The target was a bacterial heme-binding protein: MSAGAETPQLTTETIQKVLAAAVAKAREIKVPMGISVVDQGGNLVGFIKMEGTFVHTNHTSYSKAYTAASVRRPTHETGIPPQIATELASTTGGKFTALPGGFPLIADGQVIGAIGVGGGNAEQDMAVARAGAGAVK

The starting design was a 72-residue minibinder: DDDFGFQFEDEDGNKAGLARKMFVRGYLYMLFVSYSKKTGKTDYFLFRRDKRGNDTIFILKSKKEVKEVIAQ

The site combined helices and loops. Target residues Ile80, Pro81, Ile84, Leu88 and Thr91 formed a largely nonpolar surface, covered by the binder's Phe32, Phe45 and Phe47. Alongside, the binder's fifth strand carried Asp55, Ile57 and Ile59 past target Tyr66, Ser70, Val71 and Arg73. All structures and binding effects described here were computed rather than measured.

## F32I

Following F32I, the complex was predicted to be far less stable than that of the starting design. Phe32, on the binder's third strand, had rested against target Ile84, Glu87 and Leu88, whereas the variant could not be placed reliably. Isoleucine is also hydrophobic, so the ring's reach and broad face probably mattered.

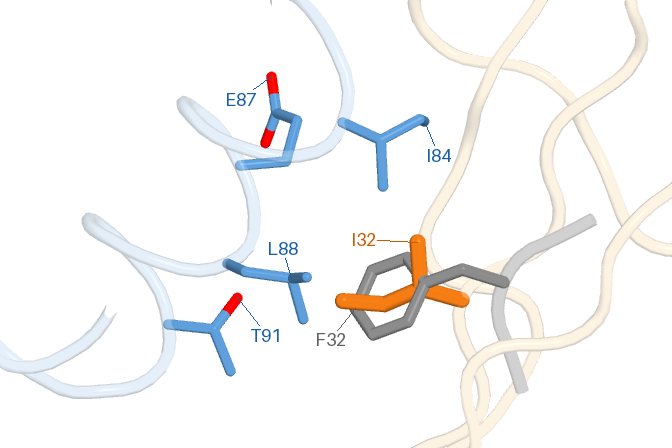
F32I, with the old side chain gray, the new one orange, and target Ile84, Glu87, Leu88 and Thr91 blue. In every panel, a dashed line is a polar contact in that particular model; a bond that most other predictions lack is treated as absent in the text.

## A16W/S34Y

The A16W/S34Y variant's affinity was estimated to be higher than the starting design's, making it the current lead. On the second strand, Trp16 kept alanine's contact with target Ile84 and added Gln83. On the third, Tyr34 covered target Pro81 and Ile84, which serine had only grazed. Both rings plausibly buried more surface, although their contributions were not separated.

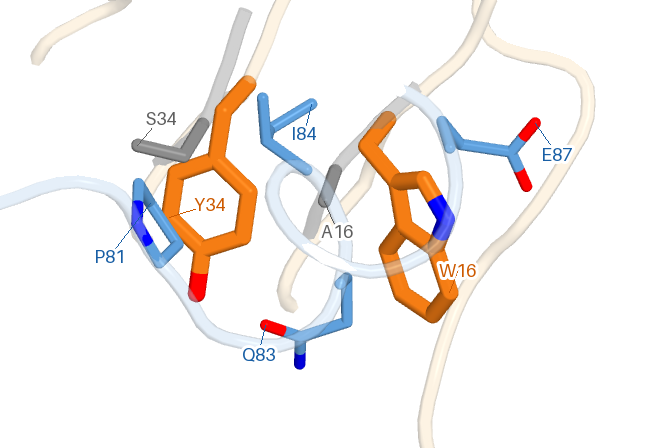
A16W/S34Y beside target Pro81, Gln83, Ile84 and Glu87.

## M30F/D43S/F47L

Predicted binding after M30F/D43S/F47L was stronger, and this variant became the current lead. Binder Phe30 met target Thr91 as methionine had, while Leu47 touched both Thr91 and Thr92 where phenylalanine had reached only Thr92. Position 43 had no lasting contact before or after. Nearby, binder Arg49 gained a hydrogen bond to the Thr91 backbone and no longer sat close to the like charge of target Lys95. A better fit around Thr91 may explain the gain.

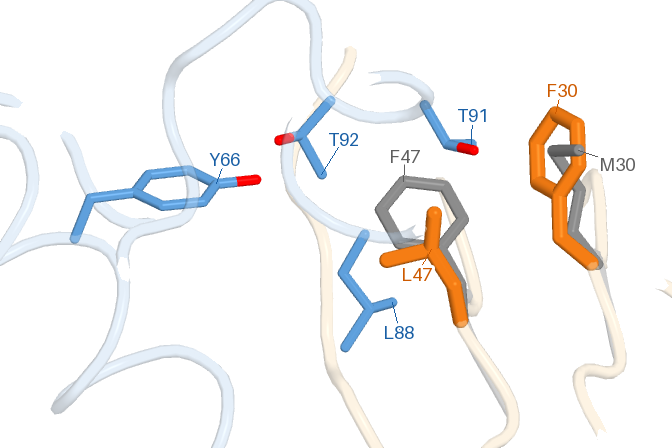
F47L and M30F beside target Tyr66, Leu88, Thr91 and Thr92.

## F32Q

Following F32Q, the modelled complex was less stable than the current lead's. Glutamine still reached target Ile84 and Glu87 but lost Leu88 and Thr91, and binder Trp16 lost its contact with Ile84. A polar amide seemed a poor substitute for a ring on this helical face.

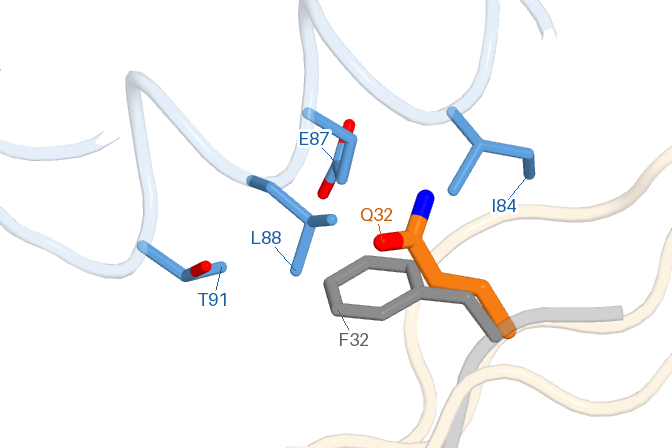
F32Q beside target Ile84, Glu87, Leu88 and Thr91.

## I57Q

The I57Q variant's estimated affinity was far below the current lead's. Gln57 preserved the main-chain hydrogen bond with target Ser70 and the packing against Ser70 and Val71, but exchanged Phe96 for Leu88. The likely cost lay in taking an amide out of water and placing it among nonpolar side chains.

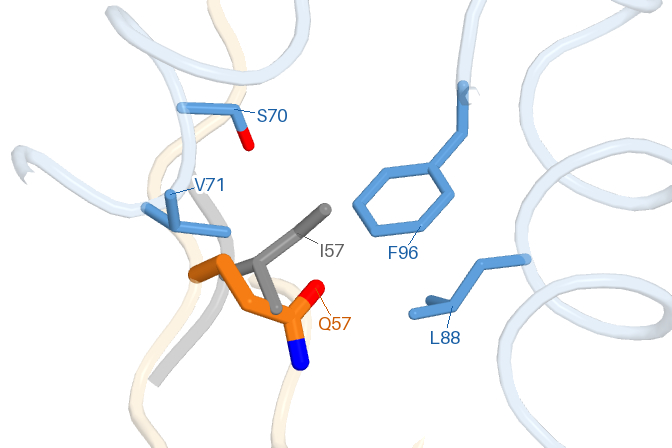
I57Q among target Ser70, Val71, Leu88 and Phe96.

## F32N/T56N/I59H

Computed binding after F32N/T56N/I59H was weaker. Of phenylalanine's partners on the target, Asn32 retained only Ile84. Binder Ile59 had lain against target Arg73, Thr78 and Ile80, whereas histidine merely brushed Thr78. Position 56 remained marginal, so lost packing at 32, 59 or both was the likelier cause.

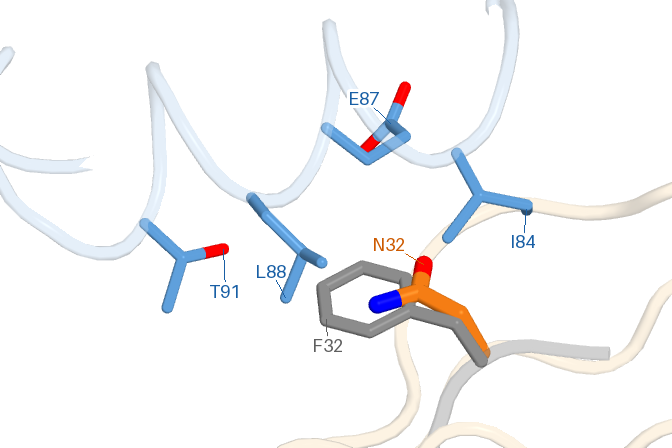
F32N beside target Ile84, Glu87, Leu88 and Thr91.

## F32K/Y34V/D55L

Following F32K/Y34V/D55L, the complex was predicted to be far less stable, and no dependable binding arrangement emerged. The mutations removed rings that had covered target Ile84 and its neighbors, along with the aspartate that hydrogen-bonded to target Tyr66. Lysine also brought a charge to a largely nonpolar contact. Any of these could have contributed.

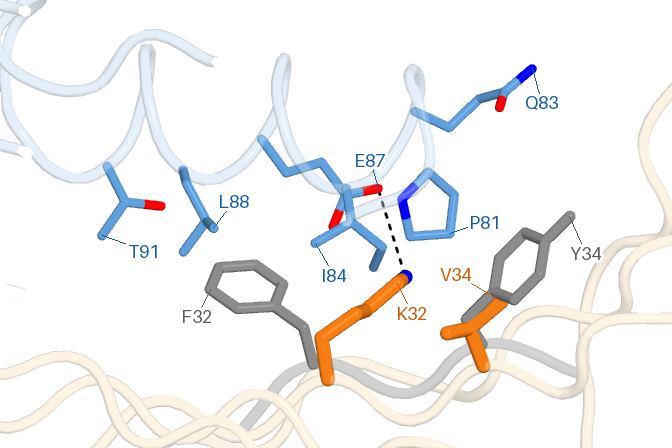
F32K and Y34V with target Pro81, Gln83, Ile84, Glu87, Leu88 and Thr91.

## Y34I/I57H

The Y34I/I57H variant's affinity was estimated to be much lower than the current lead's, and its position on the target was uncertain. Binder Tyr34 had covered target Pro81 and Ile84, and Ile57 had fitted against target Val71 and Phe96. A shorter side chain at 34 and a polar ring at 57 may have disturbed both patches.

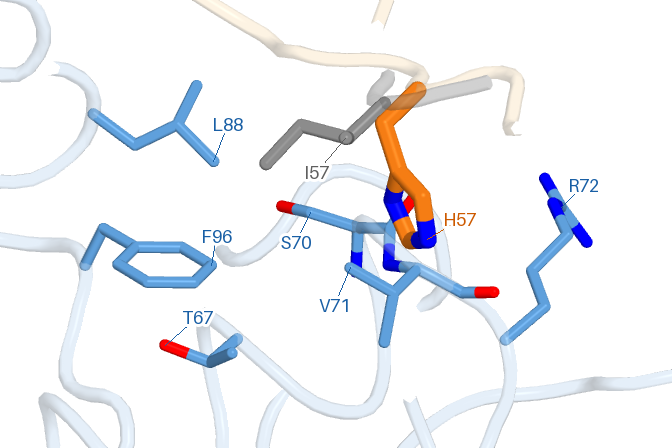
I57H, laid onto the earlier design's pose, with target Thr67, Ser70, Val71, Arg72, Leu88 and Phe96.

## I57D

Binding after I57D was predicted to be far weaker. Aspartate kept the main-chain link to target Ser70 and formed further hydrogen bonds with that residue, but lost contact with Phe96. The added bonds apparently could not repay the lost packing and the cost of holding a carboxylate against target Val71.

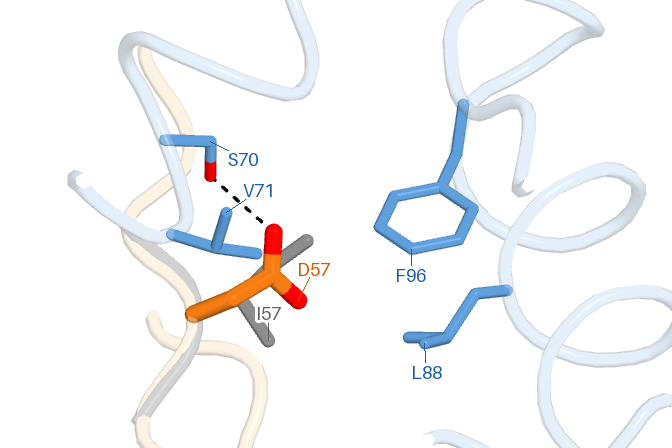
I57D among target Ser70, Val71, Leu88 and Phe96.

## I59Q

Following I59Q, the computed complex was less stable. Glutamine stayed against target Thr78 and Ile80, and replaced packing on Arg73 with hydrogen bonds to Arg73 and the Thr78 backbone. Such bonds compete with water, and here they seemed worth less than isoleucine's compact nonpolar fit.

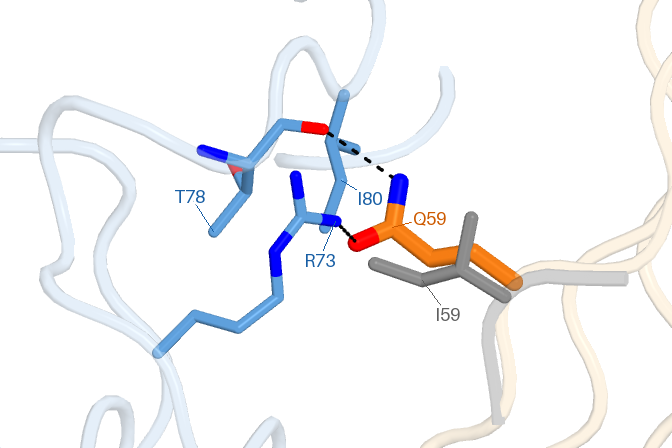
I59Q beside target Arg73, Thr78 and Ile80.

## F30Y/I57M

The F30Y/I57M variant had a lower estimated affinity than the current lead. Binder Tyr30 maintained the contact with target Thr91. Met57 remained hydrogen-bonded to target Ser70 and touched Val71, but met Leu88 instead of Phe96. This suggested that shape mattered at 57, although the new hydroxyl at 30 could also have been responsible.

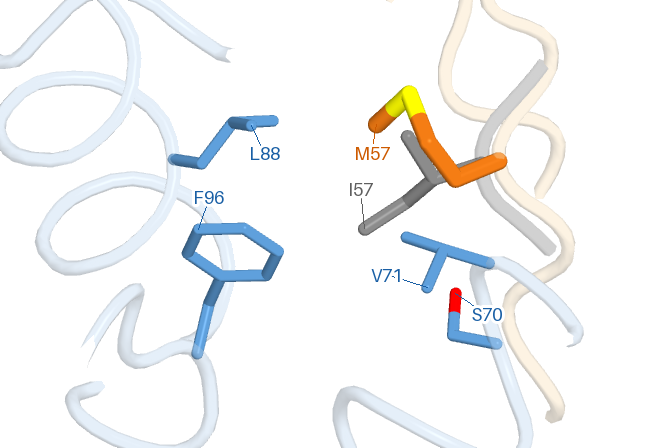
I57M among target Ser70, Val71, Leu88 and Phe96.

## W16A/F30M/L47F

Modelled binding after W16A/F30M/L47F, which restored three starting residues, was weaker. Ala16 scarcely reached target Gln83 and Ile84. Positions 30 and 47 kept their partners, yet target Thr91 lost both its packing with binder Phe32 and its hydrogen bond from Arg49. The replaced residues may therefore have helped partly by positioning their neighbors.

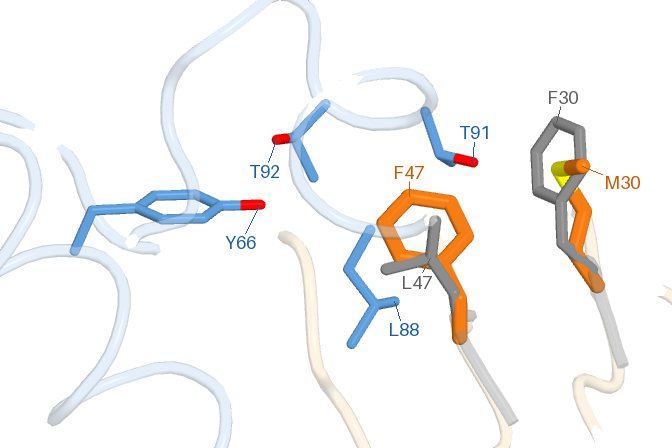
L47F and F30M beside target Tyr66, Leu88, Thr91 and Thr92.

## R49Y

Following R49Y, the complex was expected to be far less stable. Arg49, on the binder's fourth strand, had hydrogen-bonded to the backbone of target Thr91, while tyrosine only skimmed Thr91 and Thr92. A long, flexible, positively charged donor probably suited that backbone carbonyl better than a rigid ring.

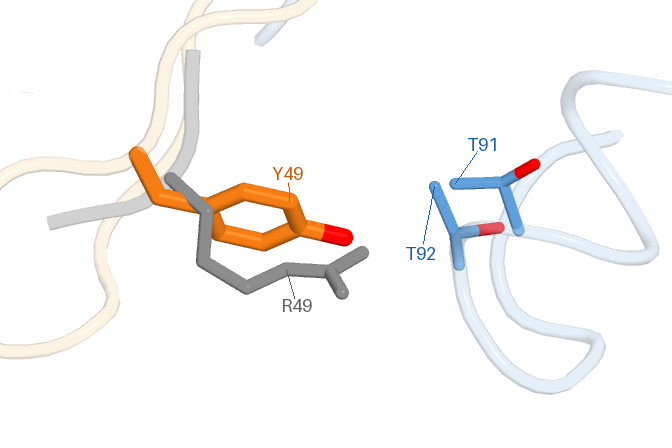
R49Y beside target Thr91 and Thr92.

## F30A/I59V

The F30A/I59V variant's affinity was estimated to be lower than the current lead's. Ala30 no longer reached target Thr91, and binder Arg49 lost its hydrogen bond there. Val59, one carbon smaller than isoleucine, held target Ile80 but lost Arg73 and Thr78. Either truncation could have accounted for the decline.

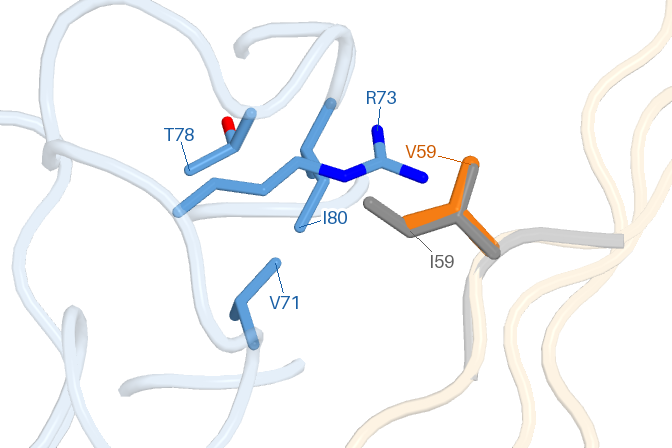
I59V beside target Val71, Arg73, Thr78 and Ile80.

## F8N

Predicted binding after F8N was stronger, and the variant became the current lead. On the binder's first strand, both phenylalanine and asparagine made only glancing contact with target Glu87, and elsewhere binder Phe32 lost its packing against target Ile84. The contacts did not explain the improvement.

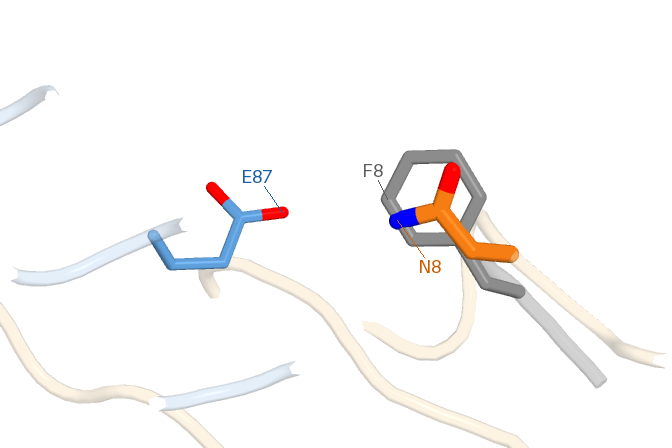
F8N beside target Glu87.

## W16L/I59M

Following W16L/I59M, the modelled complex was far less stable than the current lead's. Binder Trp16 had spanned target Gln83, Ile84 and Glu87, whereas leucine touched only Ile84. Met59 retained target Arg73, Thr78 and Ile80. The visible loss was thus at 16, though methionine's flexibility may have added a cost.

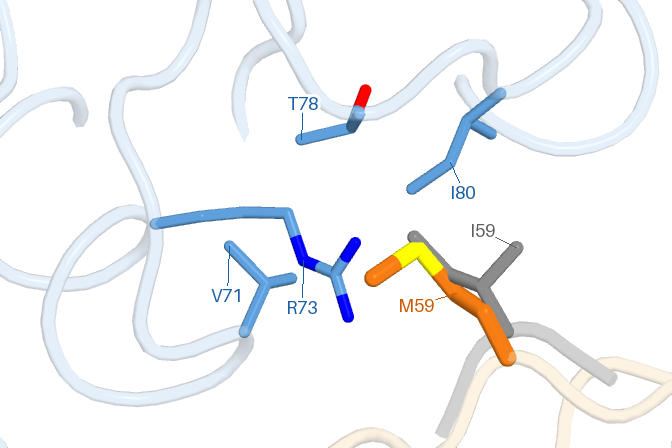
I59M beside target Val71, Arg73, Thr78 and Ile80.

## T42I

The T42I variant's estimated affinity was close to the current lead's, and the mutation was not carried forward. Neither side chain at this fourth-strand position made sustained contact with the target, consistent with the neutral result.

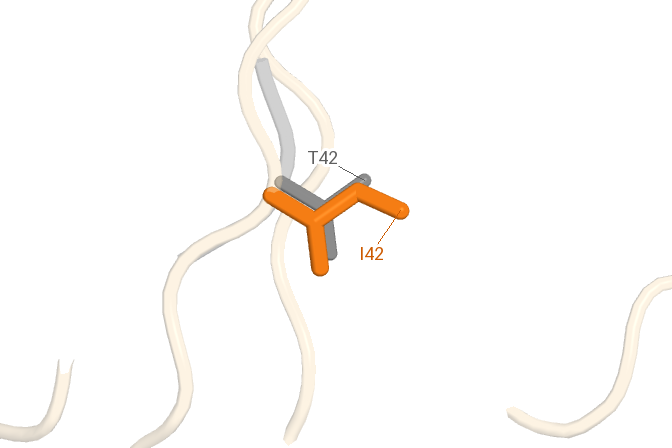
T42I, with no target residue near enough to be drawn.

## The final design

The best design carried F8N/A16W/M30F/S34Y/D43S/F47L and was predicted to bind far better than the start, through a confidently modelled interface: DDDFGFQNEDEDGNKWGLARKMFVRGYLYFLFVYYSKKTGKTSYFLLRRDKRGNDTIFILKSKKEVKEVIAQ

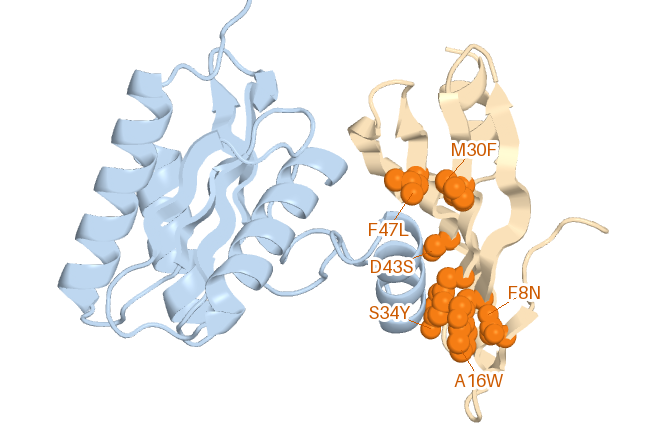
The final complex, with the target pale blue, the binder pale orange, and side chains that differ from the start as orange spheres.

The predictions favored broad, mostly aromatic coverage of the target from Pro81 to Thr91. Binder Phe32 had the most direct support, while Trp16, Tyr34, Phe30 and Leu47 were favored only in combinations, and Phe45 was never varied. Along the fifth strand, the preferred side chain was isoleucine, both at 57, against target Val71 and Phe96, and at 59, against target Arg73, Thr78 and Ile80.

Among polar residues, the predictions favored binder Arg49 reaching the backbone of target Thr91 and, for unclear reasons, asparagine at the peripheral position 8. The best design also retained hydrogen bonds from Asp55 to target Tyr66 and from the Ile57 main chain to target Ser70. The changes to avoid were smaller side chains over the helical face and polar or charged ones at binder positions 32, 57 and 59, even where they added hydrogen bonds.